A nanobody against a Bacteroidales RteC family protein

A histidine on a loop of the target, an RteC family protein from Bacteroidales, offered a binder both a flat ring to lie against and nitrogens for hydrogen bonding. The starting design, a 112-residue nanobody, met it and the nearby helices. All structures and outcomes here came from computation, and no affinity was measured.

Target sequence: MHLIDETIELIKTEVRIVNLRIKYPEQFQQHANKLFLSPLHLADKTSLINIMEIVSGLFLSKRIIYQNEKPVHLTDLGKAFEWLFNIKLGDYHQKYMDVIKRKPAKLTEFLNELANLTRKEHENKGYR

Starting nanobody, numbered sequentially along the chain: EVQLVESGGGLVQAGGSLRLSCVASGIDLGDDMLAWYRQPPGNERDWVATIEGDGPYYADSVKGRFTVSRDNAKNTLYLQMNSLEPEDTATYYCWDYYEDIWGQGTLVTVSS

Predicted complex (target, then binder):
Amino acid sequence: MHLIDETIELIKTEVRIVNLRIKYPEQFQQHANKLFLSPLHLADKTSLINIMEIVSGLFLSKRIIYQNEKPVHLTDLGKAFEWLFNIKLGDYHQKYMDVIKRKPAKLTEFLNELANLTRKEHENKGYR
Amino acid sequence: EVQLVESGGGLVQAGGSLRLSCVASGIDLGDDMLAWYRQPPGNERDWVATIEGDGPYYADSVKGRFTVSRDNAKNTLYLQMNSLEPEDTATYYCWDYYEDIWGQGTLVTVSS
């Protein structure tokens, strides 16, 4: 019974969206573009392996979860970052292994850079 | 208690086939991300294959020869290994992402 009710509400929601597209085609198209496109991009010099280093850390942390509270799979996490920055990471599992196989000096180089920037700002603002 | 137990390893001649099993207890494998790794003698553990979401993923060295699959009714992860080469000699481990646990491993030896 609960599953049937939830399915009915999903269908009602989809019918409402379709009706809005028919009634307000230009407004819906502009609004949909804002909803489906991230405005963010990476600076030209940003290496994609730095992004993959972040993705790998979040994946290993298990702190990024689905609504059912299970940790997200690597593929879904990779797709989220591709959407966020308008990039292509490609073969997520191979790219993850490319990060993990790096020499220790490079393994967490970008994560350490971010941590150092945060510590420097803390000190620059006078916090102890 | 959550456990993973691998089996199906053994001695096989080059060109042969083996099917490895990883039976889970204490958890339902369900929609978990599961992987096979292997550790060749004297070397580091290396990734072989992963099953998650919309499909299996393979290391380049095993594509076309190995197939990973899952049978949720038996709570078992499989690795079908075909066209085996001496370089496939290793201890094979299964890994469960949600629990971050490994099996104890099953040895595969491929003779020339």

That histidine, H73, was contacted by the binder's D31 and M33 in CDR1, E52 in CDR2 and Y98 in CDR3. The binder's Y97 lay against the target's F59, K62 and P71, while its framework reached the helix bearing H93 and M97. Each variant was compared with the working design, the best one up to that point.

Predicted affinity after D32→N in CDR1 and Y97→R in CDR3 was sharply reduced. No reliable complex emerged. D32 had only grazed the target's H73, whereas Y97 had covered F59, K62 and P71 and hydrogen-bonded to the backbone of F59 and V72. Losing that ring seemed the likelier cause, though the replacements were not separated here.

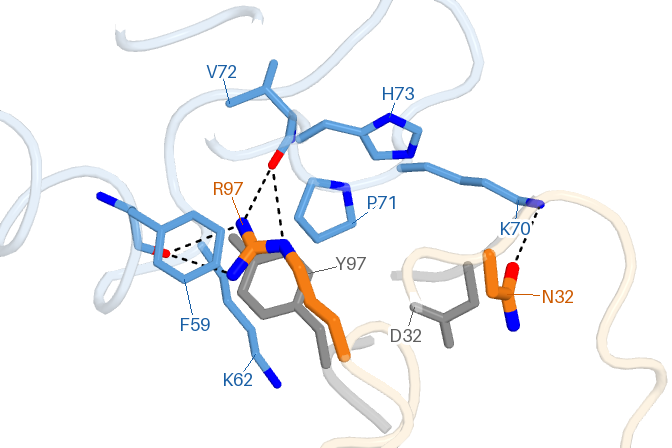
Y97→R and D32→N near the target's F59, K62, P71 and H73, with old side chains gray, new ones orange and target residues blue. The close-ups each come from a single predicted structure, whose polar contacts are dashed; the text counts only contacts that most of the models share.

All told, the Y97→I variant was predicted to bind much more weakly. It could not be placed on the target with confidence. Isoleucine is short, branched and has no hydroxyl, so hydrophobicity alone apparently could not stand in for tyrosine.

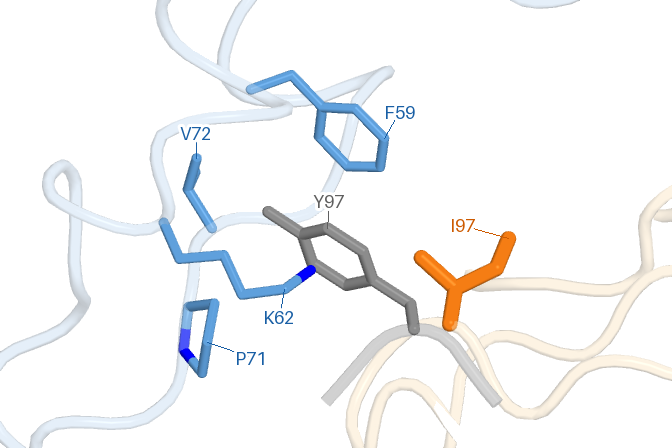
Y97→I beside the target's F59, K62, P71 and V72.

When M33→Y and E52→Y were introduced, the modelled complex was far weaker. Its arrangement became uncertain. M33 had nestled among the target's F59, H73 and H93, and E52 had hydrogen-bonded to T75 and H93. The bulky rings may have crowded this region, but neither could be blamed individually.

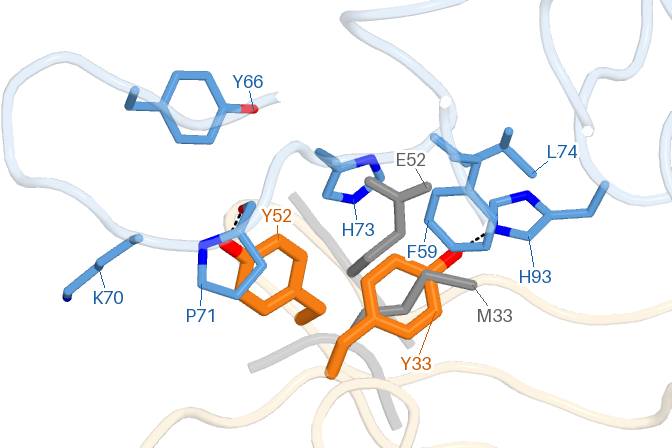
M33→Y and E52→Y among the target's F59, H73, L74 and H93.

For M33→V with Y98→F, predicted binding was about flat. The smaller V33 touched only the target's H73. F98 stayed against K70 and P71 but lost the tyrosine's contacts with H73, and the binder's Y97 lost its bond to V72. New hydrogen bonds from the binder's E52 and G53 to H73, and from E52 to the L74 backbone, may have compensated. The starting design remained the working design.

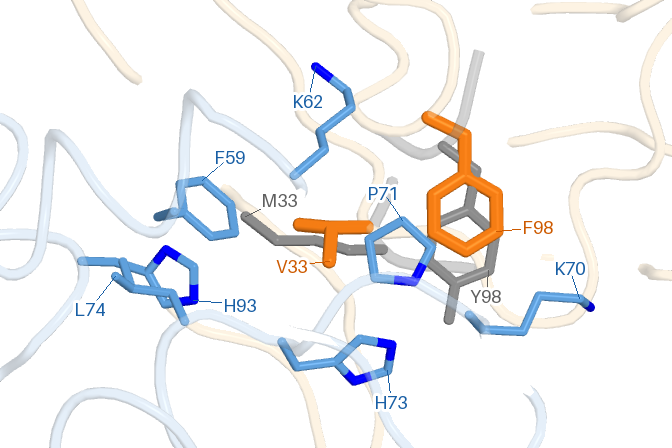
M33→V and Y98→F with the target's F59, K70, P71, H73 and H93.

Computed affinity after D31→E in CDR1 and T50→V in CDR2 was improved. The longer E31 reached the target's N68 with a hydrogen bond and kept its backbone bond to H73. V50 rested on H93 as threonine had, with a methyl in place of the hydroxyl. The binder's Y98 also gained a bond to the P71 backbone. Either replacement could have been responsible, and both entered the working design.

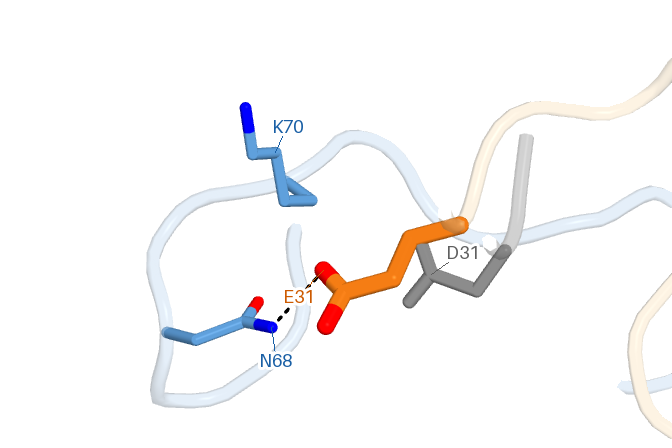
D31→E near the target's N68 and K70.

The variant with Y57→T in CDR2 and Y97→F was expected to bind more weakly. T57 still met the target's H93 but no longer reached T75. F97 kept the ring contacts and added H73, yet without a hydroxyl it lost the hydrogen bond to the F59 backbone. The binder's Y98 lost its bond to P71 as well. Both the smaller side chain and the missing hydroxyl may have contributed.

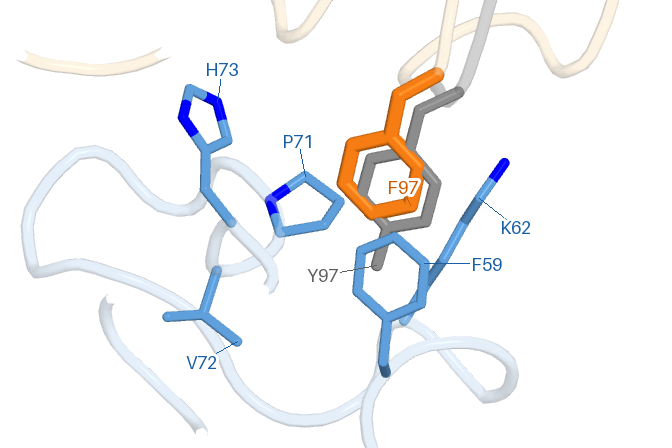
Y97→F against the target's F59, K62, P71 and H73.

With D54→S and Y57→W in CDR2, the predicted complex was tighter. S54 gave up a salt bridge with the target's K79 to touch and hydrogen-bond to T75. W57 spread across D91, Y92 and H93, where tyrosine had covered T75 and H93. Together these changes seemingly outweighed both the lost salt bridge and a new approach of the binder's D60 to the like-charged D91. The pair was carried forward.

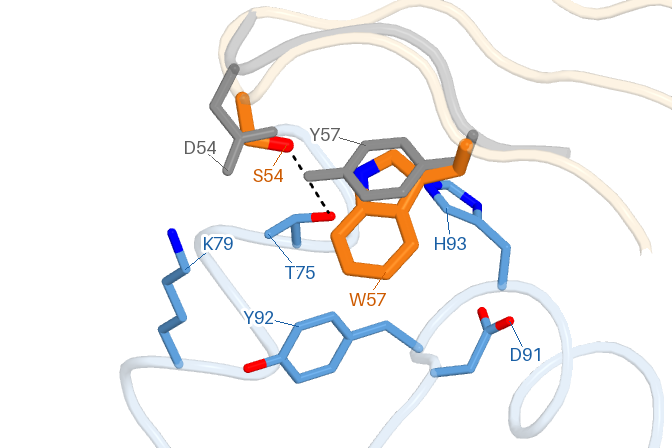
D54→S and Y57→W near the target's T75, K79, D91, Y92 and H93.

For D32→Y with Y98→L, predicted binding was far down. Y32 settled on the target's K70 and P71, but L98 kept only P71, losing K70, H73 and the hydrogen bonds tyrosine had made. The binder's E31 and M33 also lost hold of H73, and Y97 left P71. A ring at 32 apparently did not make up for the one removed at 98, despite a new bond from E52 to the target's L74 backbone.

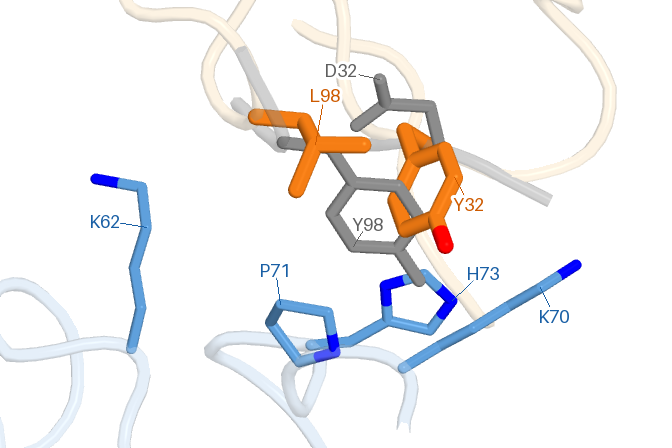
D32→Y and Y98→L by the target's K70, P71 and H73.

Predicted affinity after Y98→M alone was reduced. Methionine touched only the target's P71, whereas tyrosine had spanned K70, P71 and H73 and hydrogen-bonded to the last two. The binder's E31 lost its backbone bond to H73, and W57 slipped off D91, suggesting that Y98 helped seat the wider interface.

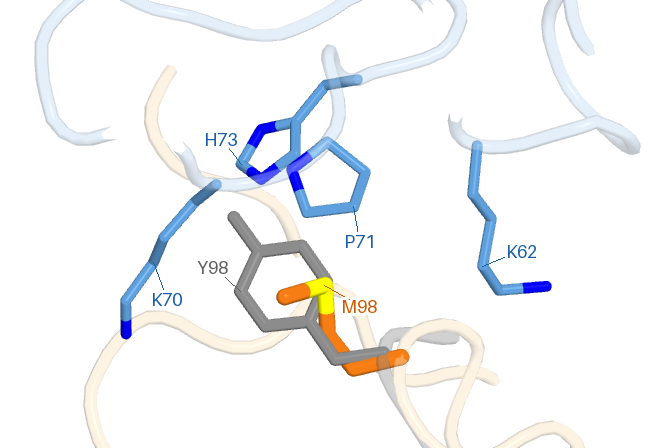
Y98→M beside the target's K70, P71 and H73.

The Y98→K variant was computed to bind much more weakly. No dependable binding geometry was found. Besides removing the ring, lysine brought a positive charge toward the target's K62 and K70, which may have repelled it.

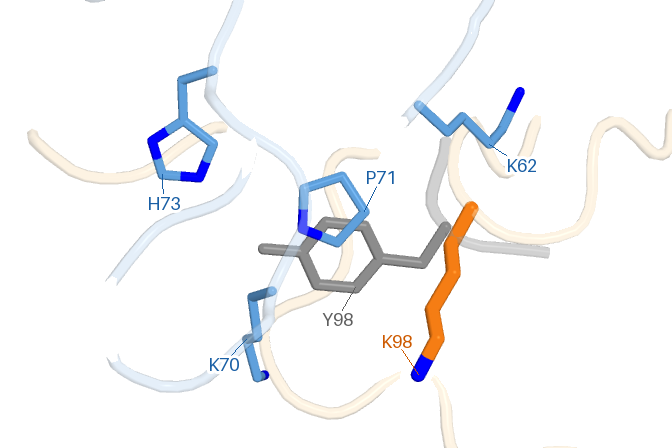
Y98→K with the target's K62, K70, P71 and H73.

When Y98→G was introduced, the modelled complex was weaker. Glycine only brushed the target's K62, and the binder's E31 again lost its backbone bond to H73. Having no side chain cost less than having lysine, consistent with an added penalty for positive charge here.

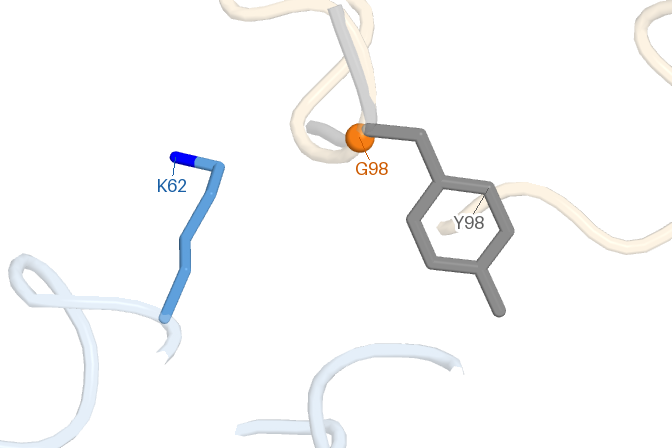
Y98→G near the target's K62, with the old binder overlaid on the new pose.

For Y97→R on its own, predicted binding was sharply down. Arginine still touched the target's F59 and bonded to its backbone, but it no longer lay against K62 or P71, despite a backbone bond to K62. The binder's M33 and Y98 lost contacts with H73, and E52 lost its bond to the T75 backbone. A hydrogen-bond donor without the aromatic ring seemed insufficient.

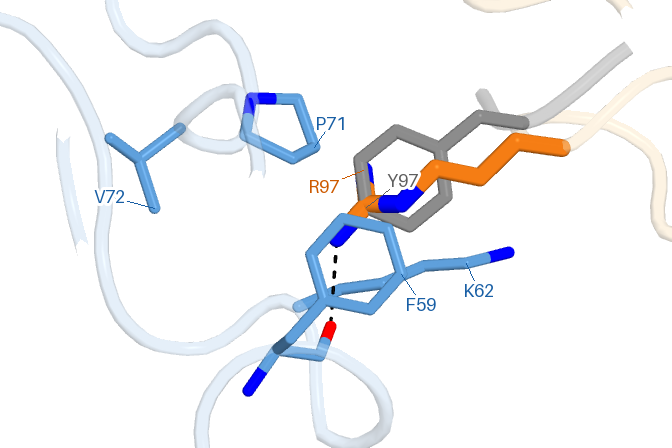
Y97→R among the target's F59, K62, P71 and V72.

Expected affinity after M33→I and S54→L was greatly reduced. The model gave no trustworthy complex. Isoleucine put a rigid branch where flexible methionine had fitted among the target's F59, H73 and H93, and leucine could not repeat serine's hydrogen bond to T75. Since branched valine had been tolerated at 33 in another pairing, branching alone was a poor explanation, and the cause stayed unresolved.

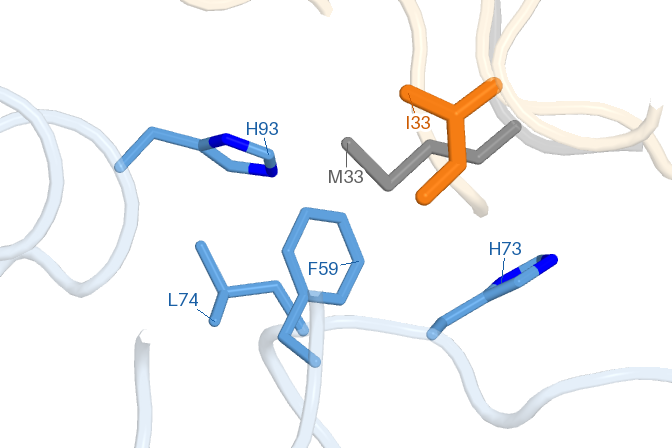
M33→I near the target's F59, H73, L74 and H93.

Overall, the variant with W57→H and W95→I was predicted to bind far more weakly. Its position on the target was uncertain. W57 had covered the target's D91, Y92 and H93, and W95 in CDR3 had leaned on F59. Both replacements removed broad aromatic surface, a plausible cause that could not be assigned to either position.

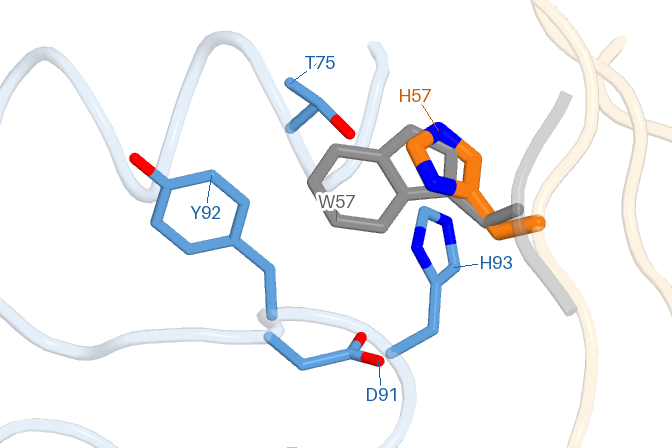
W57→H beside the target's T75, D91, Y92 and H93.

With G53→V in CDR2, the computed complex was tighter. Valine preserved glycine's backbone hydrogen bond to the target's H73 and added side-chain contact with that residue, probably filling vacant space beside it. This single replacement joined the working design.

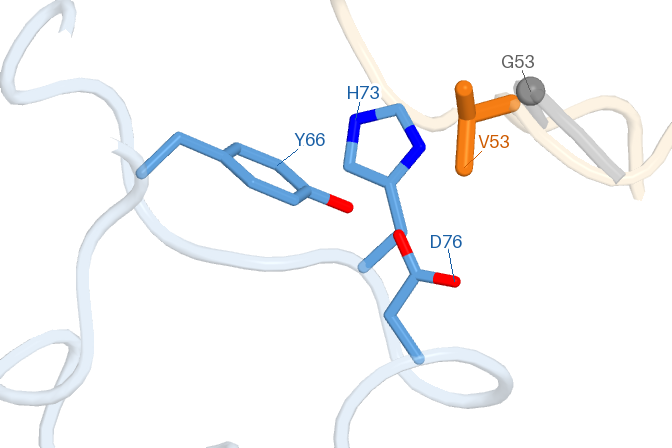
G53→V with the target's Y66, H73 and D76.

For V50→I with Y97→D, predicted binding was far down. I50 sat on the target's H93 as valine had. D97 formed a salt bridge with K62 and still touched F59, but lost P71 and the hydrogen bond to F59. The binder's M33, W95 and Y98 lost contact with L74, F59 and K70, respectively. Charge pairing apparently could not replace the ring, although I50 may have shared the blame.

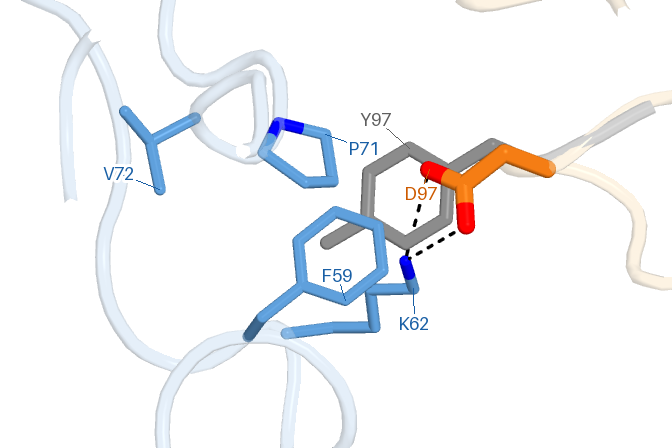
Y97→D near the target's F59, K62, P71 and V72.

Predicted affinity after E52→S and Y98→F was greatly reduced. No convincing pose remained. Serine was probably too short to reproduce glutamate's hydrogen bonds to the target's T75 and H93, and phenylalanine lacked the hydroxyl of Y98. The earlier tolerance of F98, in a different background, pointed toward position 52 without isolating it.

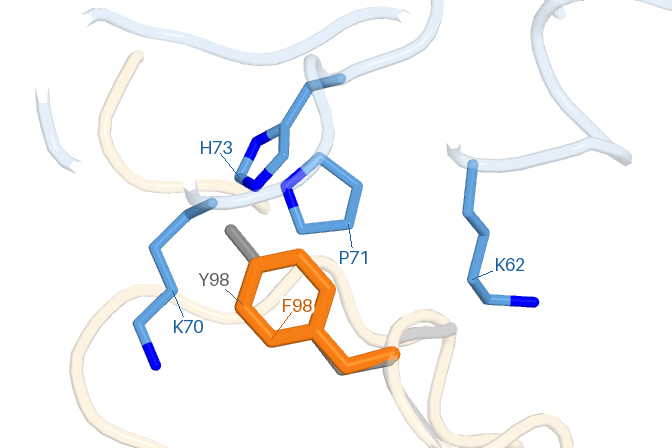
Y98→F by the target's K70, P71 and H73, with the variant superposed on the earlier design's pose.

The best design overall was the G53→V variant, which also carried D31→E, T50→V, D54→S and Y57→W. It was predicted to bind far better than the start, with moderate confidence in the modelled interface.

Final sequence: EVQLVESGGGLVQAGGSLRLSCVASGIDLGEDMLAWYRQPPGNERDWVAVIEVSGPWYADSVKGRFTVSRDNAKNTLYLQMNSLEPEDTATYYCWDYYEDIWGQGTLVTVSS

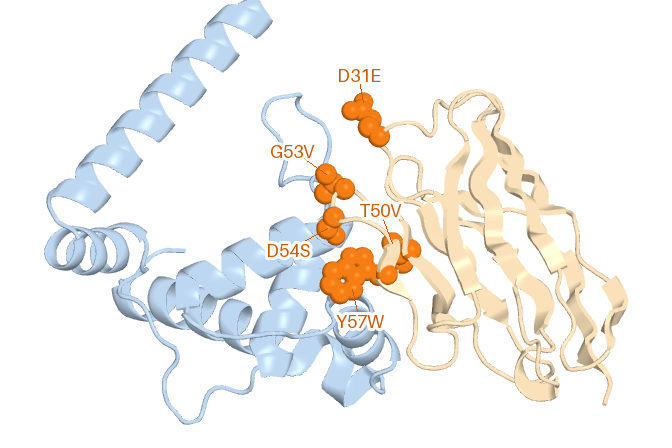
The final complex, with the target pale blue, the binder pale orange and side chains that differ from the start as orange spheres.

The predictions favored tyrosines at binder positions 97 and 98, the first over the target's F59, K62 and P71 and the second over K70, P71 and H73. Around H73 they favored a small hydrophobic valine at 53, with M33 retained and E52 bridging to T75 and H93. The pairs E31 with V50 and S54 with W57 helped as pairs, combining polar side chains at the target's N68 and T75 with nonpolar cover on H93 and its neighbors. The binder's W95 on F59, W47 on H93, Q94 and M97, and the D46 salt bridge to K101 completed the interface, though none was tested alone.

The replacements to avoid, by these predictions, were non-aromatic ones at 97 or 98, including charged residues near the target's K62 and K70. Replacing E52, removing S54's hydroxyl or shrinking the aromatic residues at 57 and 95 also looked risky, on evidence from paired replacements only.